# Nanobody substitutions against a DUF2283 domain-containing protein

The target is a bacterial DUF2283 domain-containing protein.

Target sequence: MKVTYDSKVDILRILFNNNPIVESDEEREGVIFDYDEQGKLVGIELLDASQQMDNPYTVEVKYAAG

Starting nanobody, numbered sequentially along the chain: EVQLLESGGGEVQPGGSLRLSCAASGSTDSIYVDSWYRQAPGKQREWVSTILHSGRTFYAESVKGRFTISRDNAKNTLYLQMSSLRAEDTAVYYCARFTLRIGPGVVLNFYWGQGTLVTVKP

Backbone model:
């Protein structure tokens, strides 16, 4: 997983794998999900990230067994 | 925090049907993507199906036309309807939920159930 915040365009990008992106959907305003040809999640873009959150440089990743 | 609990697994004859359920508990204020995975003995975990926050669905080629993923948001429950079952469908089936929440920063959560065994007896 790679996380990149481009402050010049205010986009926070999360990349889960390197599969080619075939389709993108705006799942909520300013939140775009990218999918491969099988429908697996490839990445997420958070547009205007500094307006959606206090600190776009902070990303927390949690793994939990249910 | 989300907890996932699968149910509905069991033994079935080839050509039979089963419906798996995954009861989720926890937050509803996130964007979430729900999936089913399976793992046969001695093999790597394999993606089966995904349902997006919007309700769109995707399937692995090996299960298209035989399996149907659905979700009841009011009950916070994920389903997998399996039909025309084959011996190669024998596996432990896991539900998974990915959530994205925006707070002071971004919080990503990956939740897995403990699994339910499906056996298609030859």

However plausible they look, the structures and binding effects described here are computed predictions, not measurements.

## Trial 1: Ile31Leu

Ile31Leu, in the binder's CDR1, leaves predicted binding essentially unchanged. Either isomer rests against target Arg28, Val31 and Phe33, so this patch seems indifferent to where the side chain branches. The starting design remains the parent.

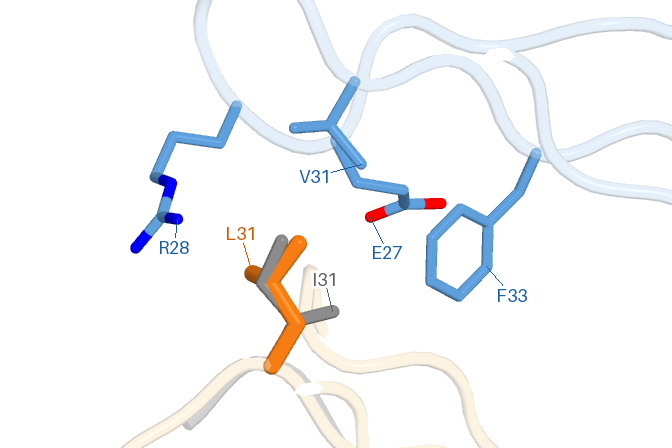
Ile31Leu beside target Arg28, Val31 and Phe33, with the old side chain gray, the new one orange and target residues blue. Each close-up shows one of several predicted models, with close polar atoms joined by dashes; the discussion ignores those that don't recur across predictions.

## Trial 2: Gly103His

In CDR3, Gly103His is predicted to be harmless. Like glycine, histidine only grazes target Gln52, Met53 and Asp54. Nearby binder residues gain some packing but lose backbone hydrogen bonds to target Asn55 and Thr58, changes that may cancel. Gly103 stays.

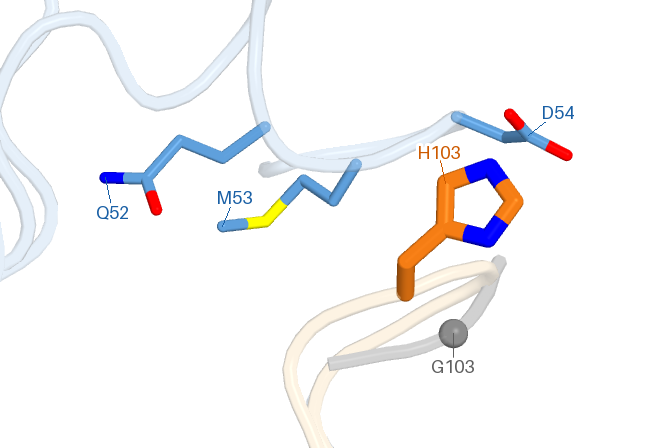
Gly103His with target Gln52, Met53 and Asp54.

## Trial 3: Gly103Gln

Gly103Gln is about level with the parent by the score. Where glycine makes little contact, glutamine hydrogen-bonds to the backbone of target Gln52 and Asp54 and lies against Met53. The contacts do not explain why this brings no benefit, and the substitution is dropped.

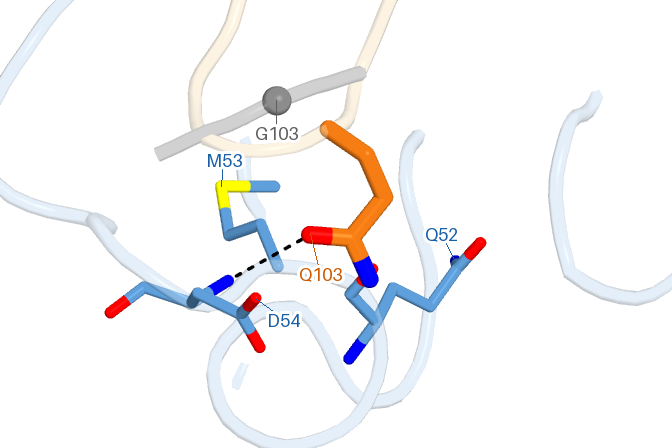
Gly103Gln with target Gln52, Met53 and Asp54.

## Trial 4: Tyr59Ser

Tyr59Ser, in CDR2, is expected neither to help nor to hurt. Tyrosine only brushes target Gln38 and serine makes no lasting contact, so the ring probably contributes little to the interface. The parent stands.

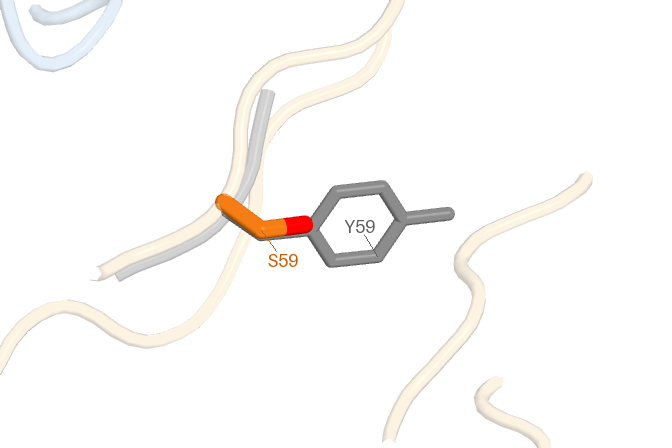
Tyr59Ser, with no target residue close enough to draw.

## Trial 5: Tyr59Lys and Leu108Asn

With Tyr59Lys and Leu108Asn together, predicted binding is greatly reduced. In the parent, Tyr59 is peripheral, while CDR3's Leu108 contacts target Ile14 and pairs its backbone with target Glu60 and Lys62. The variant cannot be placed reliably and is discarded. Losing the hydrophobic leucine is the likelier cause, but neither substitution is tested alone.

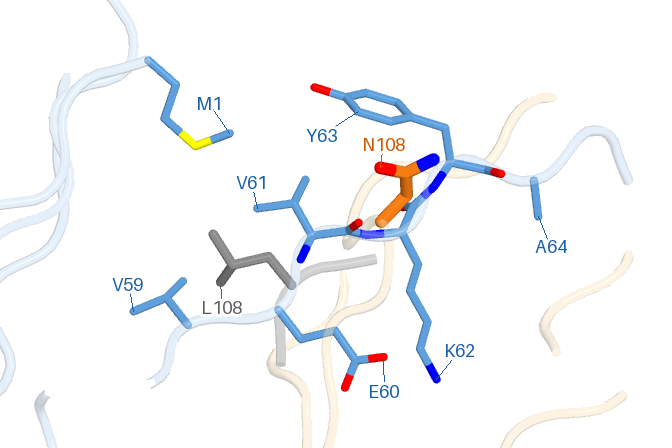
Leu108Asn laid onto the parent's pose, with target Met1 and Val59 through Ala64.

## Trial 6: Leu108Pro

Leu108Pro is predicted to be harmful. Its binding geometry is uncertain, but proline lacks an amide hydrogen and would plausibly disrupt the strand-like pairing with target Glu60 and Lys62, besides giving up leucine's reach toward Ile14. The parent keeps Leu108.

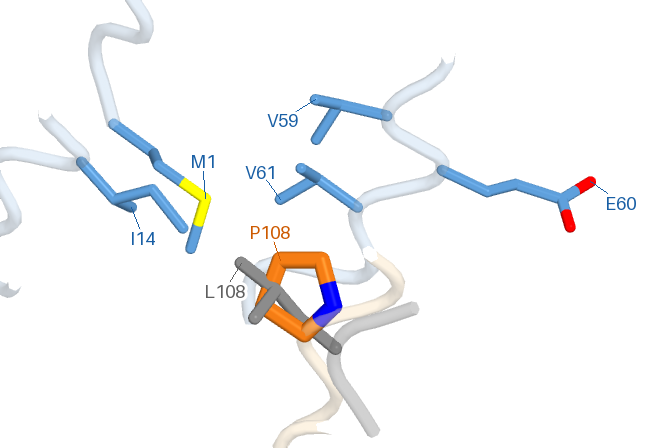
Leu108Pro with target Met1, Ile14, Val59, Glu60 and Val61.

## Trial 7: Asn109Gly

Asn109Gly, in CDR3, is superior by the score and becomes the parent. Asparagine leans on target Lys62, which glycine hardly reaches. Binder Leu108 and Trp112 gain contacts with target Val59 and Ala65, while binder Trp47 and Leu100 lose theirs with target Gln38 and Ile44. Glycine may let the strand settle more comfortably, though this exchange gives no clear explanation.

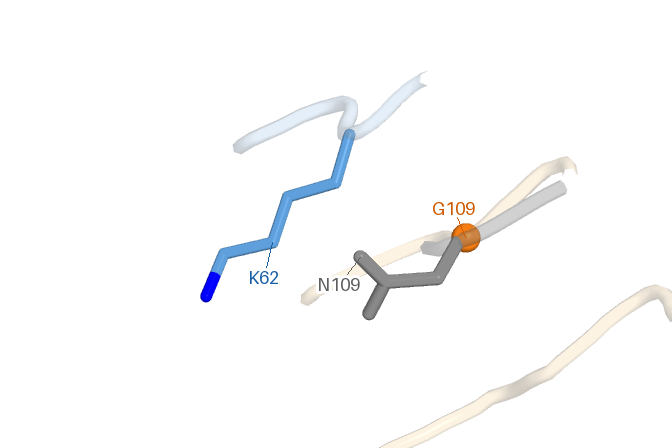
Asn109Gly beside target Lys62.

## Trial 8: Gly103Asp and Tyr111Pro

Combining Gly103Asp and Tyr111Pro in CDR3 is expected to hurt. Aspartate brings a negative charge close to target Asp54. Proline gives up most of tyrosine's contact with target Ala64, and binder Phe110 loses its backbone hydrogen bond to that residue. Repulsion, disturbed pairing or both could be responsible, and neither substitution is kept.

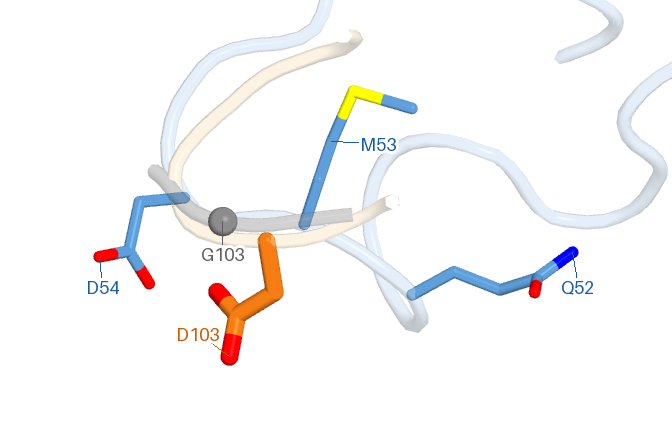
Gly103Asp with target Gln52, Met53 and Asp54.

## Trial 9: Val106Leu

Predicted binding is about unchanged by Val106Leu in CDR3. Valine touches target Leu12 and Met53; leucine keeps Leu12 and trades Met53 for Ile14, Leu46 and Val59, with backbone pairing intact. Binder Leu108 loses contact with target Val59, so the extra bulk may mainly redistribute packing. Val106 stays.

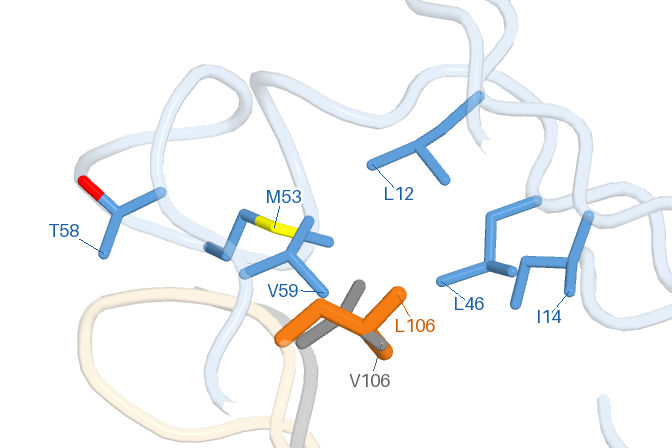
Val106Leu among target Leu12, Ile14, Leu46, Met53 and Val59.

## Trial 10: Leu108Asp

Leu108Asp is far inferior by the score and is rejected. The parent's leucine sits among target Met1, Ile14 and Val59. No dependable bound arrangement emerges for the variant, but burying a carboxylate among these nonpolar side chains would probably carry a heavy desolvation cost.

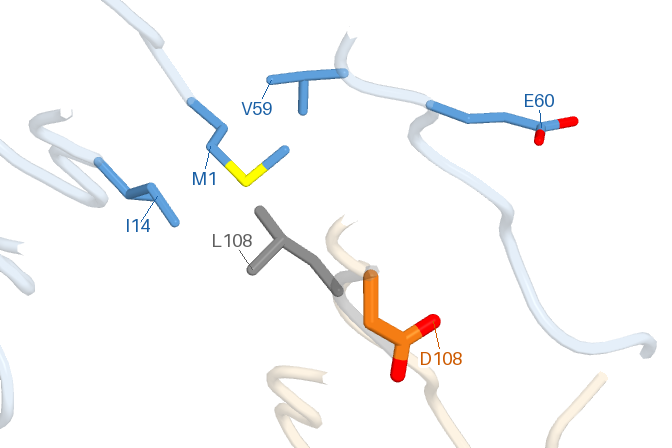
Leu108Asp with target Met1, Ile14, Val59 and Glu60.

## Trial 11: Phe58Arg and Tyr111Lys

Phe58Arg in CDR2 and Tyr111Lys in CDR3 are jointly predicted to be harmful. Arginine exchanges the ring's contacts with target Gln38 and Gly39 for a salt bridge to Glu23. Lysine still touches target Ala64, but binder Trp112 loses its backbone hydrogen bond there. The salt bridge apparently cannot offset the losses, though blame cannot be divided. Both are dropped.

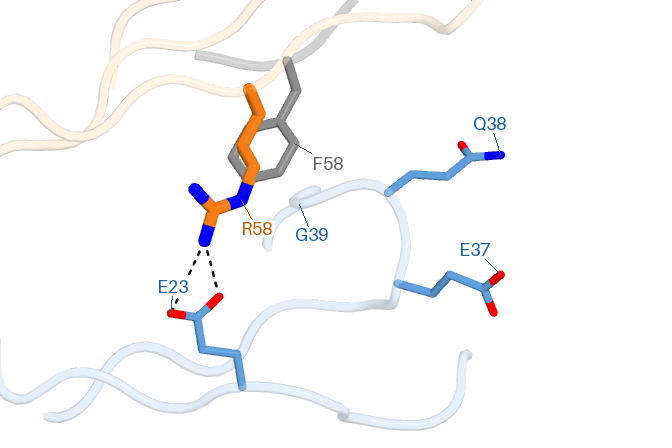
Phe58Arg with target Glu23, Glu37, Gln38 and Gly39.

## Trial 12: Val107Leu

Val107Leu, in CDR3, is predicted to be neutral. Valine touches target Glu60 and Lys62, whereas leucine touches only Glu60, suggesting that contact with the lysine matters little here. The parent is retained.

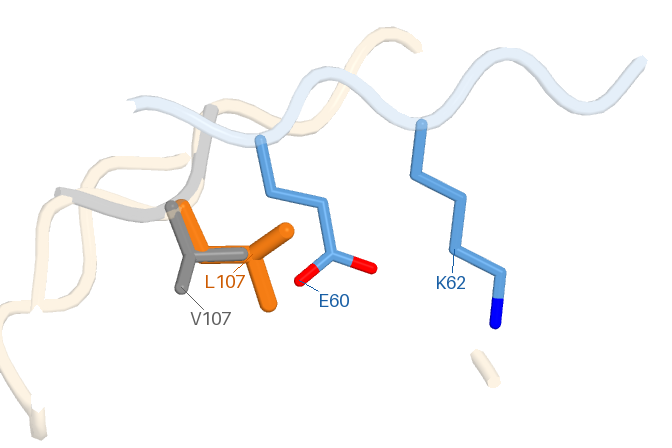
Val107Leu beside target Glu60 and Lys62.

## Trial 13: Gly105Ile

Gly105Ile, in CDR3, improves predicted binding and is carried forward. Glycine only skims target Met53, Asn55 and Thr58, while isoleucine settles against Thr58. Binder Leu100, Ile102 and Pro104 also gain contacts with target Ile44, Leu46 and Asp54, respectively. This broader packing seems to outweigh the loss of binder Val106's backbone bond to target Thr58 and binder Ile31's contact with target Glu27.

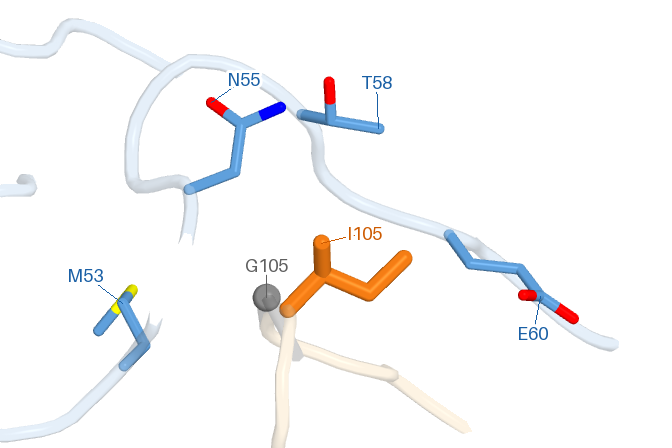
Gly105Ile with target Met53, Asn55, Thr58 and Glu60.

## Trial 14: Leu108Ile

Leu108Ile is expected to be harmless. Isoleucine loses target Val59 but keeps Met1, Ile14 and Val61, along with the backbone bonds to Glu60 and Lys62. Together with the earlier variants, this suggests a need for a nonpolar side chain on a backbone able to pair. Leu108 remains.

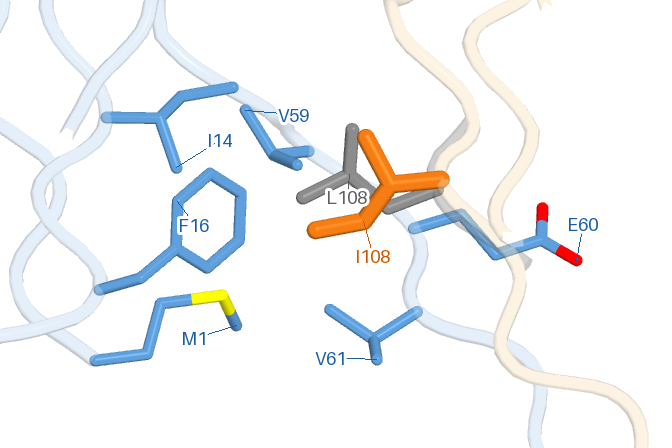
Leu108Ile among target Met1, Ile14, Phe16, Val59 and Val61.

## Trial 15: Leu100Gly

Leu100Gly, in CDR3, sharply reduces predicted binding and is not kept. Leucine covers target Phe33 and Ile44, while glycine makes no persistent contact, presumably leaving that hydrophobic surface poorly filled. Other contacts shift too, including the loss of binder Arg56's salt bridge to target Asp25.

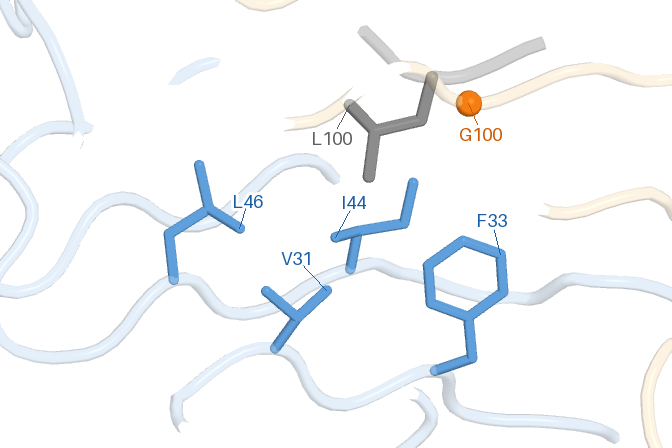
Leu100Gly with target Val31, Phe33, Ile44 and Leu46.

## Trial 16: Val33Thr and Leu52Thr

Together, Val33Thr in CDR1 and Leu52Thr in CDR2 are predicted to be helpful, and both enter the parent. They preserve the respective contacts with target Phe33 and Tyr35. Target Glu27 gains a contact from binder His53 and another hydrogen bond from binder Ser54. Binder Phe58 reaches target Tyr35, although binder Leu100 loses target Ile44. The compact, more polar threonines may let CDR2 sit closer, but neither can be credited alone.

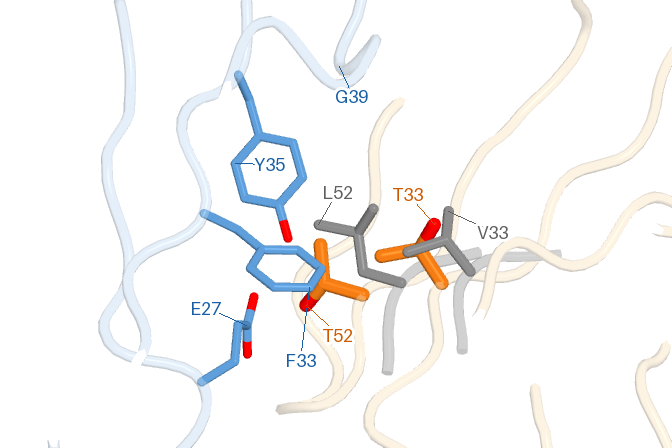
Val33Thr and Leu52Thr with target Glu27, Phe33, Tyr35 and Gly39.

## Trial 17: Ile102Thr

By the score, Ile102Thr in CDR3 is inferior to the parent. Isoleucine nestles against target Leu46, Gln52 and Met53, whereas threonine scarcely reaches the first two, and binder Pro104 loses its packing against target Asp54. Threonine is probably too short and polar for this patch, and Ile102 stays.

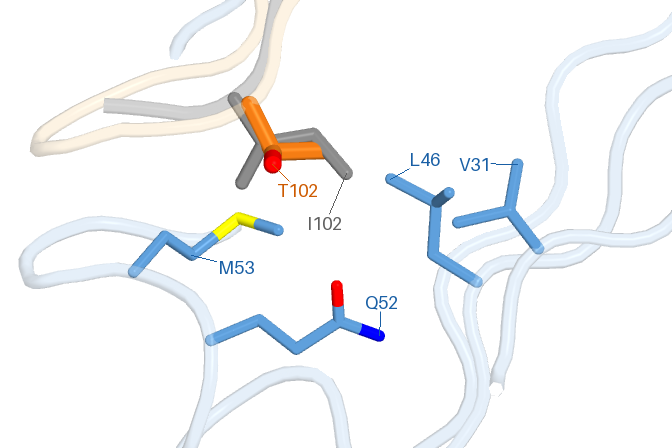
Ile102Thr with target Val31, Leu46, Gln52 and Met53.

## The resulting design

The best design carries Val33Thr, Leu52Thr, Gly105Ile and Asn109Gly. It is far superior to the start by the score, and its interface is modelled with confidence.

Its sequence: EVQLLESGGGEVQPGGSLRLSCAASGSTDSIYTDSWYRQAPGKQREWVSTITHSGRTFYAESVKGRFTISRDNAKNTLYLQMSSLRAEDTAVYYCARFTLRIGPIVVLGFYWGQGTLVTVKP

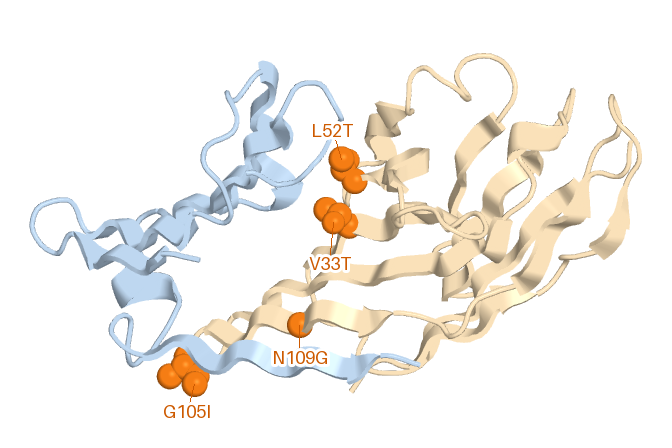
The whole complex, with the target pale blue, the binder pale orange and side chains that differ from the start as orange spheres.

## What this target wants from a binder

The predictions favor a CDR3 that pairs like a β-strand with target Glu60 through Gly66, using the backbones of binder Val106, Leu108, Phe110 and the adjoining framework Trp112. They also favor hydrophobic cover: binder Phe98 and Leu100 over target Phe33, binder Ile102 against target Leu46 and Met53, and leucine or isoleucine at binder position 108 against target Ile14. Within that loop, isoleucine is preferred to glycine at 105, and glycine to asparagine at 109.

Elsewhere, the favored binder has threonines at both 33 and 52, Phe58 against target Tyr35, Ser54 hydrogen-bonded to target Glu27, and Arg56 paired with target Glu23 and Asp25. Conservative swaps at binder positions 31, 106 and 107 appear neutral.

The predictions argue against shrinking binder Leu100 or Ile102 and against aspartate or proline at 108. Asn108, Asp103, Arg58, Lys59 and proline or lysine at 111 are also suspect in the binder, though each appears only alongside another substitution.